# Designing a nanobody against a YolD-like protein

The target is a YolD-like protein from Acholeplasma laidlawii, possibly a single domain of it. Its site spans the end of a helix, a strand and neighbouring loops.

Target sequence: MRPYTDRGIIKYSPFDGLAGFVDMMQELRYRLNKKPKPELQEDKLEDMDRIMKSAIQDNKQVTIMYLDDGYVYEYKGFITKLDEINRLLFIDKIKYEINNVIDIIIE

Starting nanobody: QVQLQESGGGLVQPGGSLRLSCAASGTGFGDDSMGWYRQAPGKERELVASINFLGNTNYAESVEGRFTISRDNVKNTLYLQMNSLKPEDTAMYYCRDYWTDSWGQGTQVTVSS

In silico complex, binder last:
């Protein structure tokens, strides 16, 4: 699923009638349904660290849940790099900031 | 981009052995995570074996104990040693670099009497 790009534009056009109203309401619904970044408990963060390292050790595929602009997405792949200093997790060719990863499981 | 070229396929009798090679070239390659996939006619492409940036390996259940993935980082070459080959191992074998999402053109392995 492709994330929605938020341009910060809300267009109001009364003379467009119902079509313009529907577009405005869809844009508002997108903005209002954004989820805040969850504050993960320390034991959850320790669990995710163990799972990442176990997946690297056993070279197992993982699925992550990743927060982007208020929406949660999933991706499944192999960990190709872990940069603990810069807090980056690479899965296949995709770079993820660990702070935005809210869950990880081994497949 | 990494360019991948497989070789070493061919016709072999059941119980035989083959060693596939995948030569990697181009800028930016190194200890990339890599894998071997295969696709038999009428089937989906499936993972056979993979090796990650630390050298840790994973194998499909159907080949574990018979196939060995290895890598020579000096030559930038990935290998698949295939022993005790069975007719069901017949497929086109592909090399993949996960970091660049690059694939080779494939090498055919045919196991038949």
């Amino acid at each position: 699923m492709r994330p929605y790009t938020d341009r910060g534009i809300i267009k109001y056009s009364p003379f467009d009638g119902l079509a313009g109203f529907v577009d405005m309401m869809q844009e508002l619904r997108y903005r209002l349904n954004k989820k805040p970044k969850p504050e993960l408990q320390e034991d959850k963060l320790e669990d995710m660290d163990r799972i990442m390292k176990s997946a690297i050790q056993d070279n197992k595929q993982v699925t992550i849940m990743y927060l982007d602009d208020g929406y949660v997405y999933e991706y499944k792949g192999f960990i190709t790099k872990l940069d603990e200093i810069n807090r980056l997790l690479f899965i296949d060719k995709i770079k993820y900031e660990i702070n935005n990863v809210i869950d990880i499981i081994i497949e | 981009q990494v360019q991948l070229q497989e070789s070493g396929g061919g016709l072999v009798q059941p119980g035989g052995s083959l060693r596939l090679s995948c030569a990697a070239s181009g800028t930016g390659f190194g200890d990339d995570s890599m894998g071997w996939y295969r696709q038999a006619p009428g089937k989906e492409r499936e993972l056979v074996a993979s090796i990650n940036f630390l050298g840790n390996t994973n194998y499909a259940e159907s080949v574990e104990g018979r196939f060995t993935i290895s890598r020579d980082n000096v030559k930038n070459t990935l290998y698949l040693q295939m022993n005790s080959l069975k007719p069901e191992d017949t497929a086109m074998y592909y090399c993949r670099d996960y970091w660049t999402d690059s694939w080779g053109q494939g090498t055919q392995v045919t196991v038949s009497s």

All structures and binding effects here come from computation, not experiment. Residues are numbered sequentially along each chain, without an antibody numbering scheme.

Initially, the nanobody's CDR2 meets target I56, Q57 and N59 and reaches T80 and K81, while CDR3 covers target F78, T80, K81, F90, D92 and K93. Each variant is compared with the parent sequence, meaning the best design so far.

## Around target F78 and N59

What does Y98->W do in CDR3? Computed binding goes down sharply. Binder Y98 rests against target F78 and D92, but the tryptophan variant has no reliable placement. Its larger ring system may not fit between them.

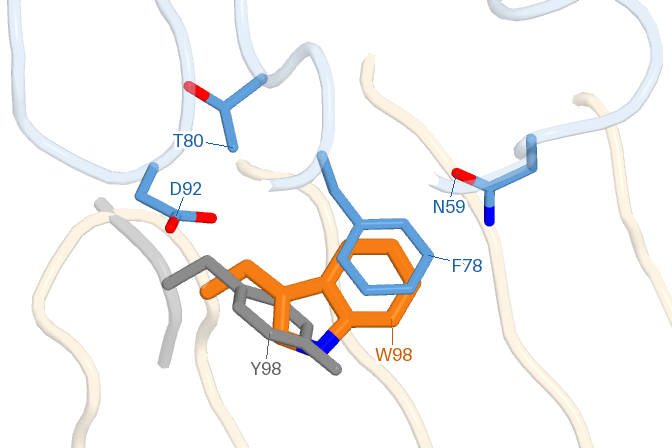
Y98->W near target F78, T80 and D92, with the old side chain gray, the new one orange and target residues blue. Each close-up shows one of several predicted models, with close polar atoms joined by dashes; a bond that most other predictions lack is treated as absent in the text.

How does N58->I fare in CDR2? It is strongly disfavored by the calculation. Binder N58 lies against target N59, and with isoleucine the complex becomes uncertain. A branched hydrocarbon may be a poor neighbour for that polar amide.

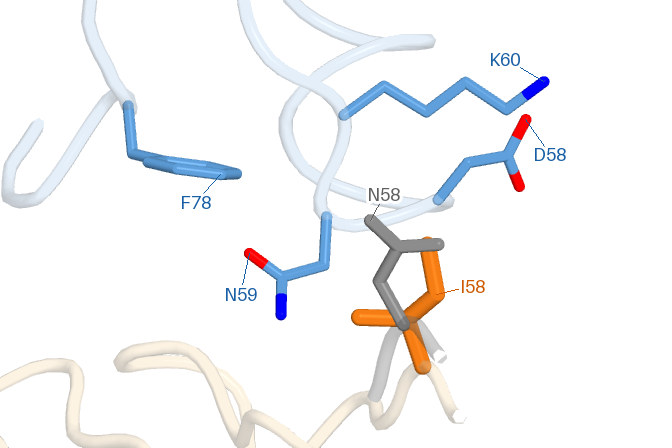
N58->I beside target D58, N59 and K60.

What follows from Y98->K? The variant is expected to be a much weaker binder, with no dependable pose. Lysine could in principle pair with target D92, but it gives up the flat ring that probably suits target F78.

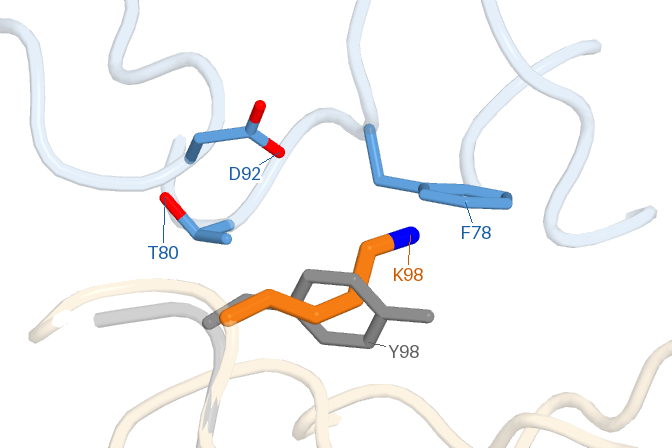
Y98->K, overlaid on the earlier design's pose, near target F78, T80 and D92.

And Y98->H? Computed binding goes up. Histidine keeps the contact with target F78, no longer leans on D92, and forms a backbone-to-backbone hydrogen bond with K93. Binder R96 gains a salt bridge to target D92, and binder S50 now touches F78. The smaller ring may let CDR3 settle closer, and H98 joins the parent sequence.

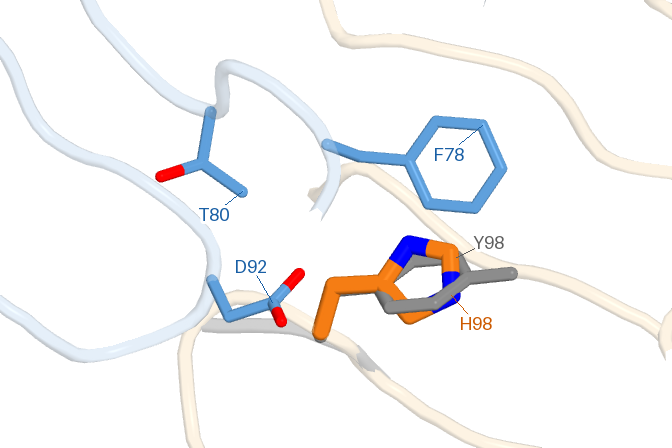
Y98->H near target F78, T80 and D92.

What happens with H98->D? The calculation strongly disfavors it and finds no convincing pose. Aspartate removes the ring beside target F78 and puts a negative charge near target D92, and either could hurt.

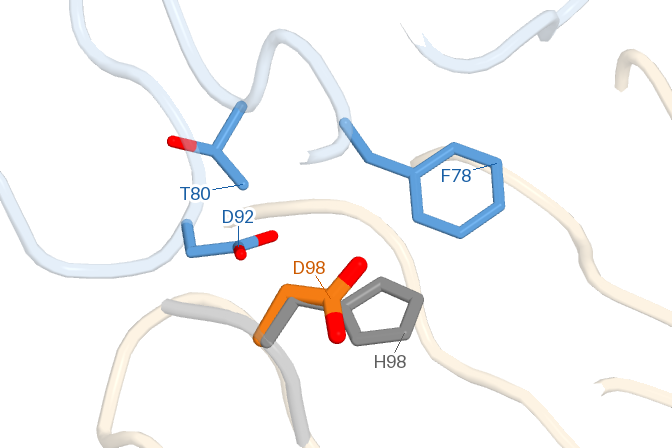
H98->D, overlaid on the earlier design's pose, near target F78, T80 and D92.

How about H98->S? Computed binding again drops steeply, leaving the placement uncertain. Serine is small and neutral, so charge alone cannot explain this position. Taken together, the variants suggest a need for a single aromatic ring.

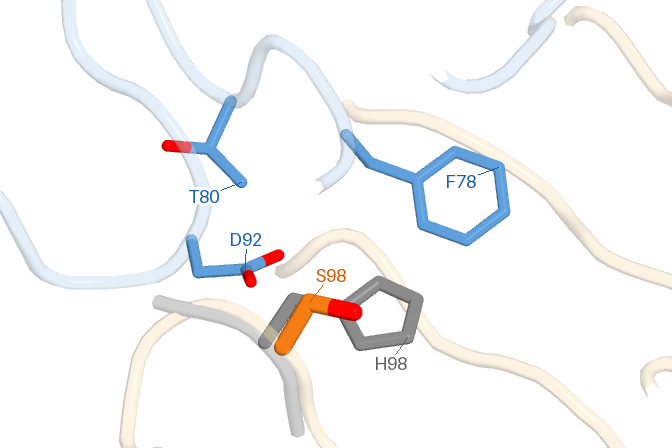
H98->S near target F78, T80 and D92.

What does S50->D do in CDR2? It is expected to give a much weaker binder, without a trustworthy pose. Binder S50 hydrogen-bonds to target N59 through both backbone and side chain, and touches F78. A larger, charged group is probably costly to bury there.

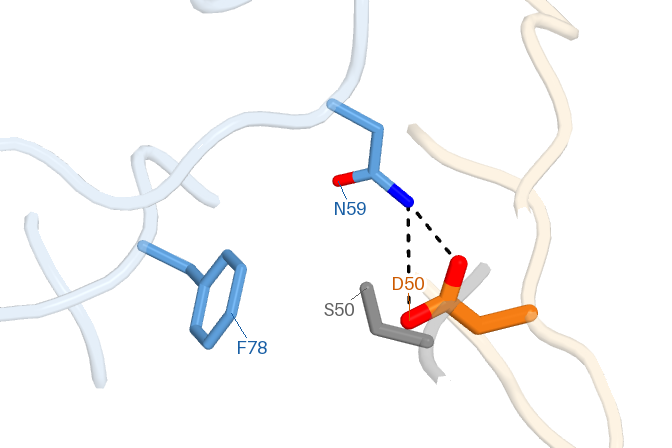
S50->D beside target N59 and F78.

## Target K93 and the helix-strand junction

How does D101->I affect CDR3? Computed binding goes down. In the parent sequence, binder D101 forms a salt bridge with target K93, which isoleucine can only touch. Also lost are binder R96's bridge to target D92, H98's backbone bond to K93 and W99's contact with K81, suggesting that the whole loop shifts.

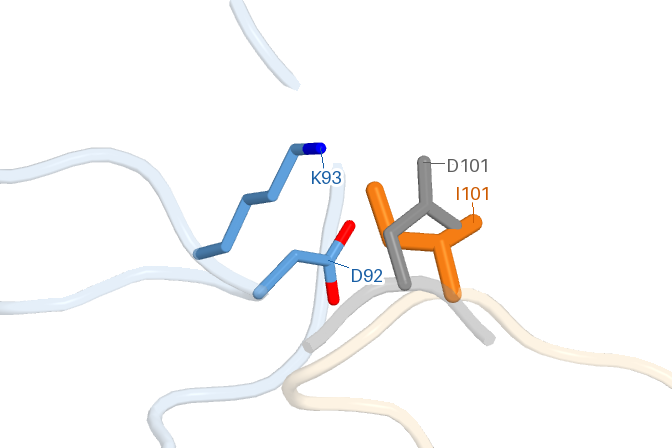
D101->I beside target D92 and K93.

What comes of L54->Y in CDR2? The variant is expected to be a weaker binder. Leucine and tyrosine both lie against target I56, so the contacts do not explain the difference.

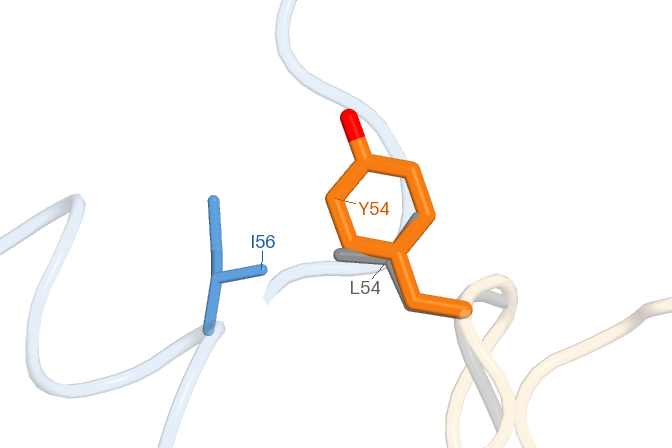
L54->Y beside target I56.

What about its neighbour, with F53->L? This mutation is heavily disfavored by the calculation, and the pose becomes unreliable. Binder F53 spans target I56 on the helix and T80 and K81 on the strand. Leucine is also hydrophobic, but may be too short to bridge them.

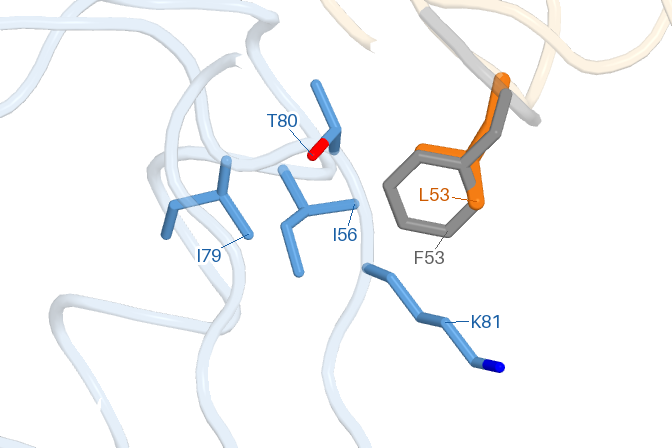
F53->L among target I56, T80 and K81.

How does F53->M compare with the parent sequence? Computed binding falls, though less than with leucine. Methionine reaches target I56 and T80 but misses K81. Binder N56 loses its hydrogen bond to the target's I56 backbone, while binder N58 gains one to the N59 backbone. A flexible chain seems only a partial substitute for a ring.

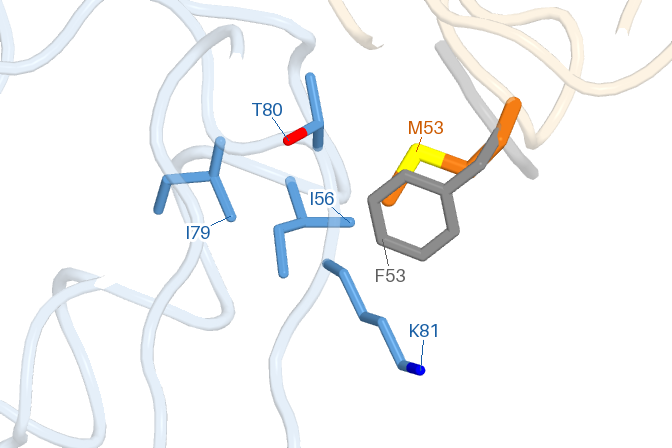
F53->M among target I56, T80 and K81.

And F53->Y? The calculation favors it. Tyrosine preserves the packing against target I56, T80 and K81 and adds a hydrogen bond to the backbone of target L82, presumably through its hydroxyl. That apparently outweighs the loss of binder L54's contact with I56. The parent sequence now carries Y53 and H98.

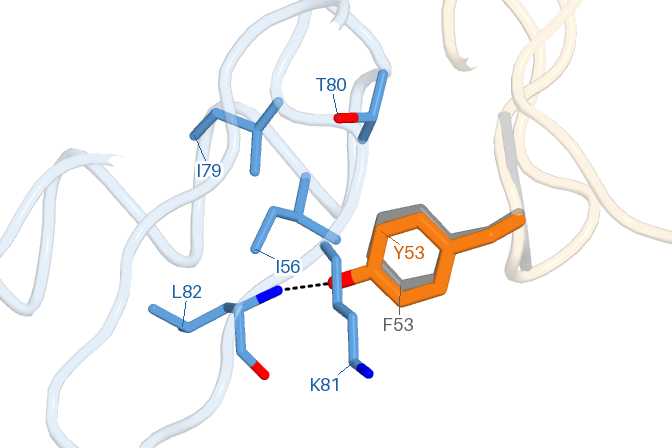
F53->Y among target I56, T80, K81 and L82.

## The polar contacts and the target strand

What does N58->Y bring to CDR2? Computed binding goes down a long way, although tyrosine keeps the contact with target N59 and also reaches K60. Touching more of the target is no guarantee of improvement. Together with the isoleucine result, this suggests that a compact polar side chain belongs here.

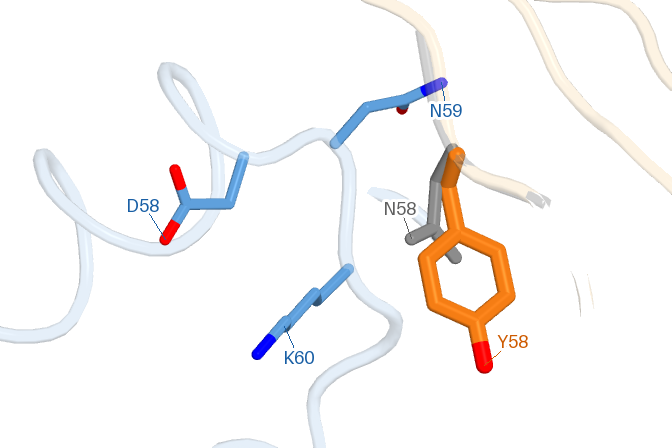
N58->Y beside target D58, N59 and K60.

How does D101->L fare in CDR3? The variant is expected to be a far weaker binder. Leucine touches target D92 and K93 but cannot form the salt bridge, and binder W99 loses contact with target K81. Like isoleucine, it puts a hydrocarbon beside charged residues, a likely mismatch.

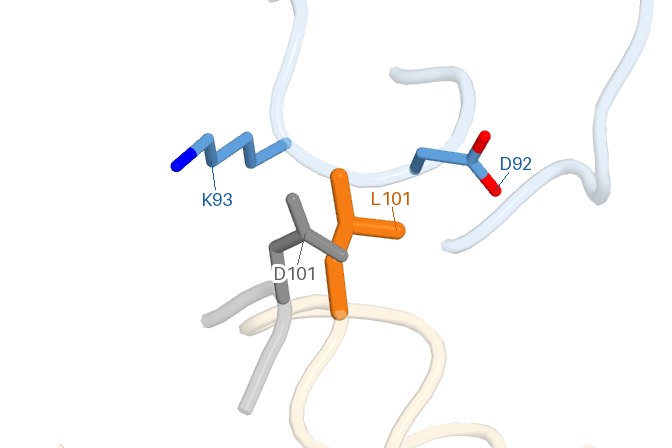
D101->L beside target D92 and K93.

What is the effect of I51->P in CDR2? It is strongly disfavored by the calculation, with no credible pose. Binder I51 only grazes target N59, so the cause is probably structural. Proline restricts the backbone and lacks an amide hydrogen, which could misplace the adjacent binder residues S50 and N52.

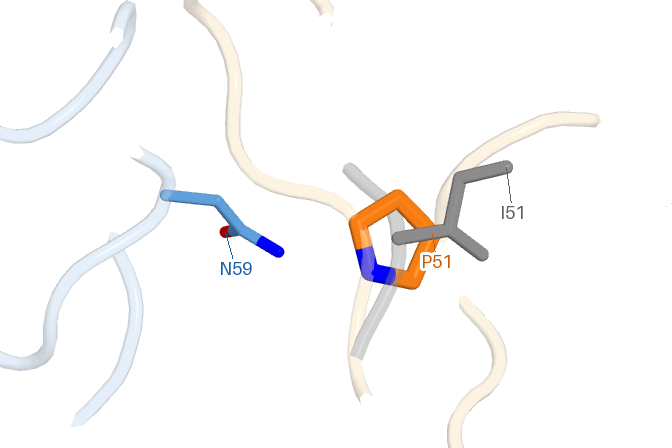
I51->P, overlaid on the earlier design's pose, near target N59.

Where does N56->Q lead? Computed binding declines sharply. Binder N56 hydrogen-bonds to the backbone of target I56 and Q57. Glutamine loses those bonds while keeping the packing on Q57 and the backbone bond to N59. Binder L54 regains target I56 and binder N58 bonds to the target's N59 backbone, without compensating. One extra methylene probably carries the amide past its partners.

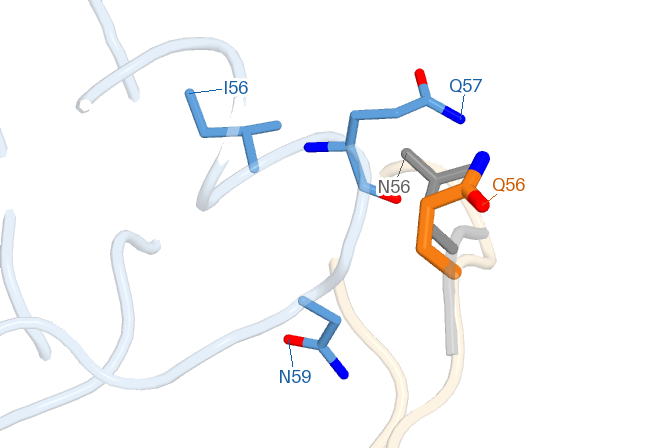
N56->Q beside target I56, Q57 and N59.

What happens with W99->N in CDR3? The variant is expected to be a stronger binder, and it becomes the parent sequence. Tryptophan covers target T80, K81 and F90, whereas asparagine touches only T80. Binder L54 returns to target I56, and binder D101 loses its salt bridge with K93. These contacts do not clearly explain the gain, though shedding bulk might ease the fit.

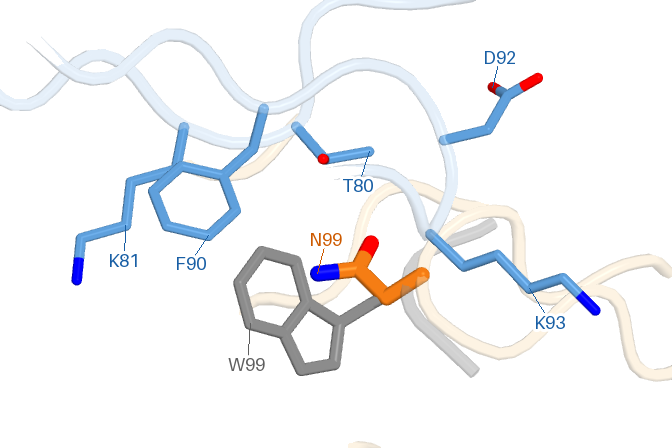
W99->N near target T80, K81, F90, D92 and K93.

## The whole interface

The best design overall carries F53->Y + Y98->H + W99->N. It is expected to be a much stronger binder than the starting nanobody, although its modelled interface is only moderately certain.

Final sequence: QVQLQESGGGLVQPGGSLRLSCAASGTGFGDDSMGWYRQAPGKERELVASINYLGNTNYAESVEGRFTISRDNVKNTLYLQMNSLKPEDTAMYYCRDHNTDSWGQGTQVTVSS

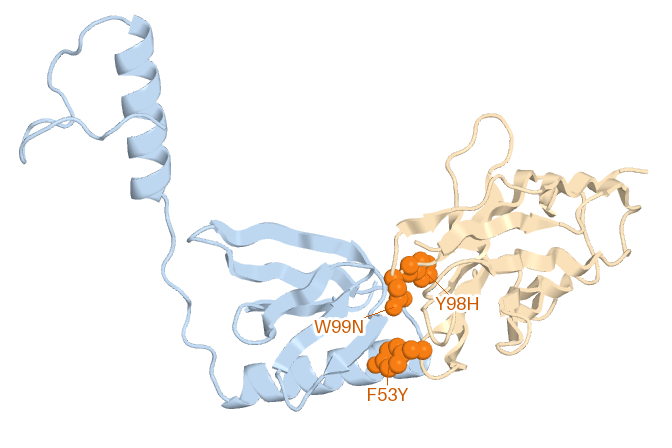
The final complex, with the target pale blue, the binder pale orange and side chains that differ from the start as orange spheres.

Around the target's helix end and N59, the predictions favor compact polar side chains. Binder S50 hydrogen-bonds to target N59, while binder N52, N56 and N58 bond to the target backbone. Charge at binder position 50, extra length at 56, bulky or hydrophobic groups at 58 and proline at 51 are all disfavored.

Aromatic rings are favored at two binder positions. Tyrosine at 53 spans target I56, T80 and K81 and bonds to the L82 backbone, outperforming phenylalanine and the non-aromatic alternatives. Histidine at 98 meets target F78, where tryptophan and side chains without a ring fare poorly. Size alone does not help, since leucine is preferred to tyrosine at 54 and asparagine to tryptophan at 99.

At the charged target loop, the preferred design pairs binder R96 with target D92 and keeps binder D101 beside target K93. The D101 salt bridge is absent from the final model, so it appears dispensable, but the predictions still favor aspartate over hydrophobic side chains there.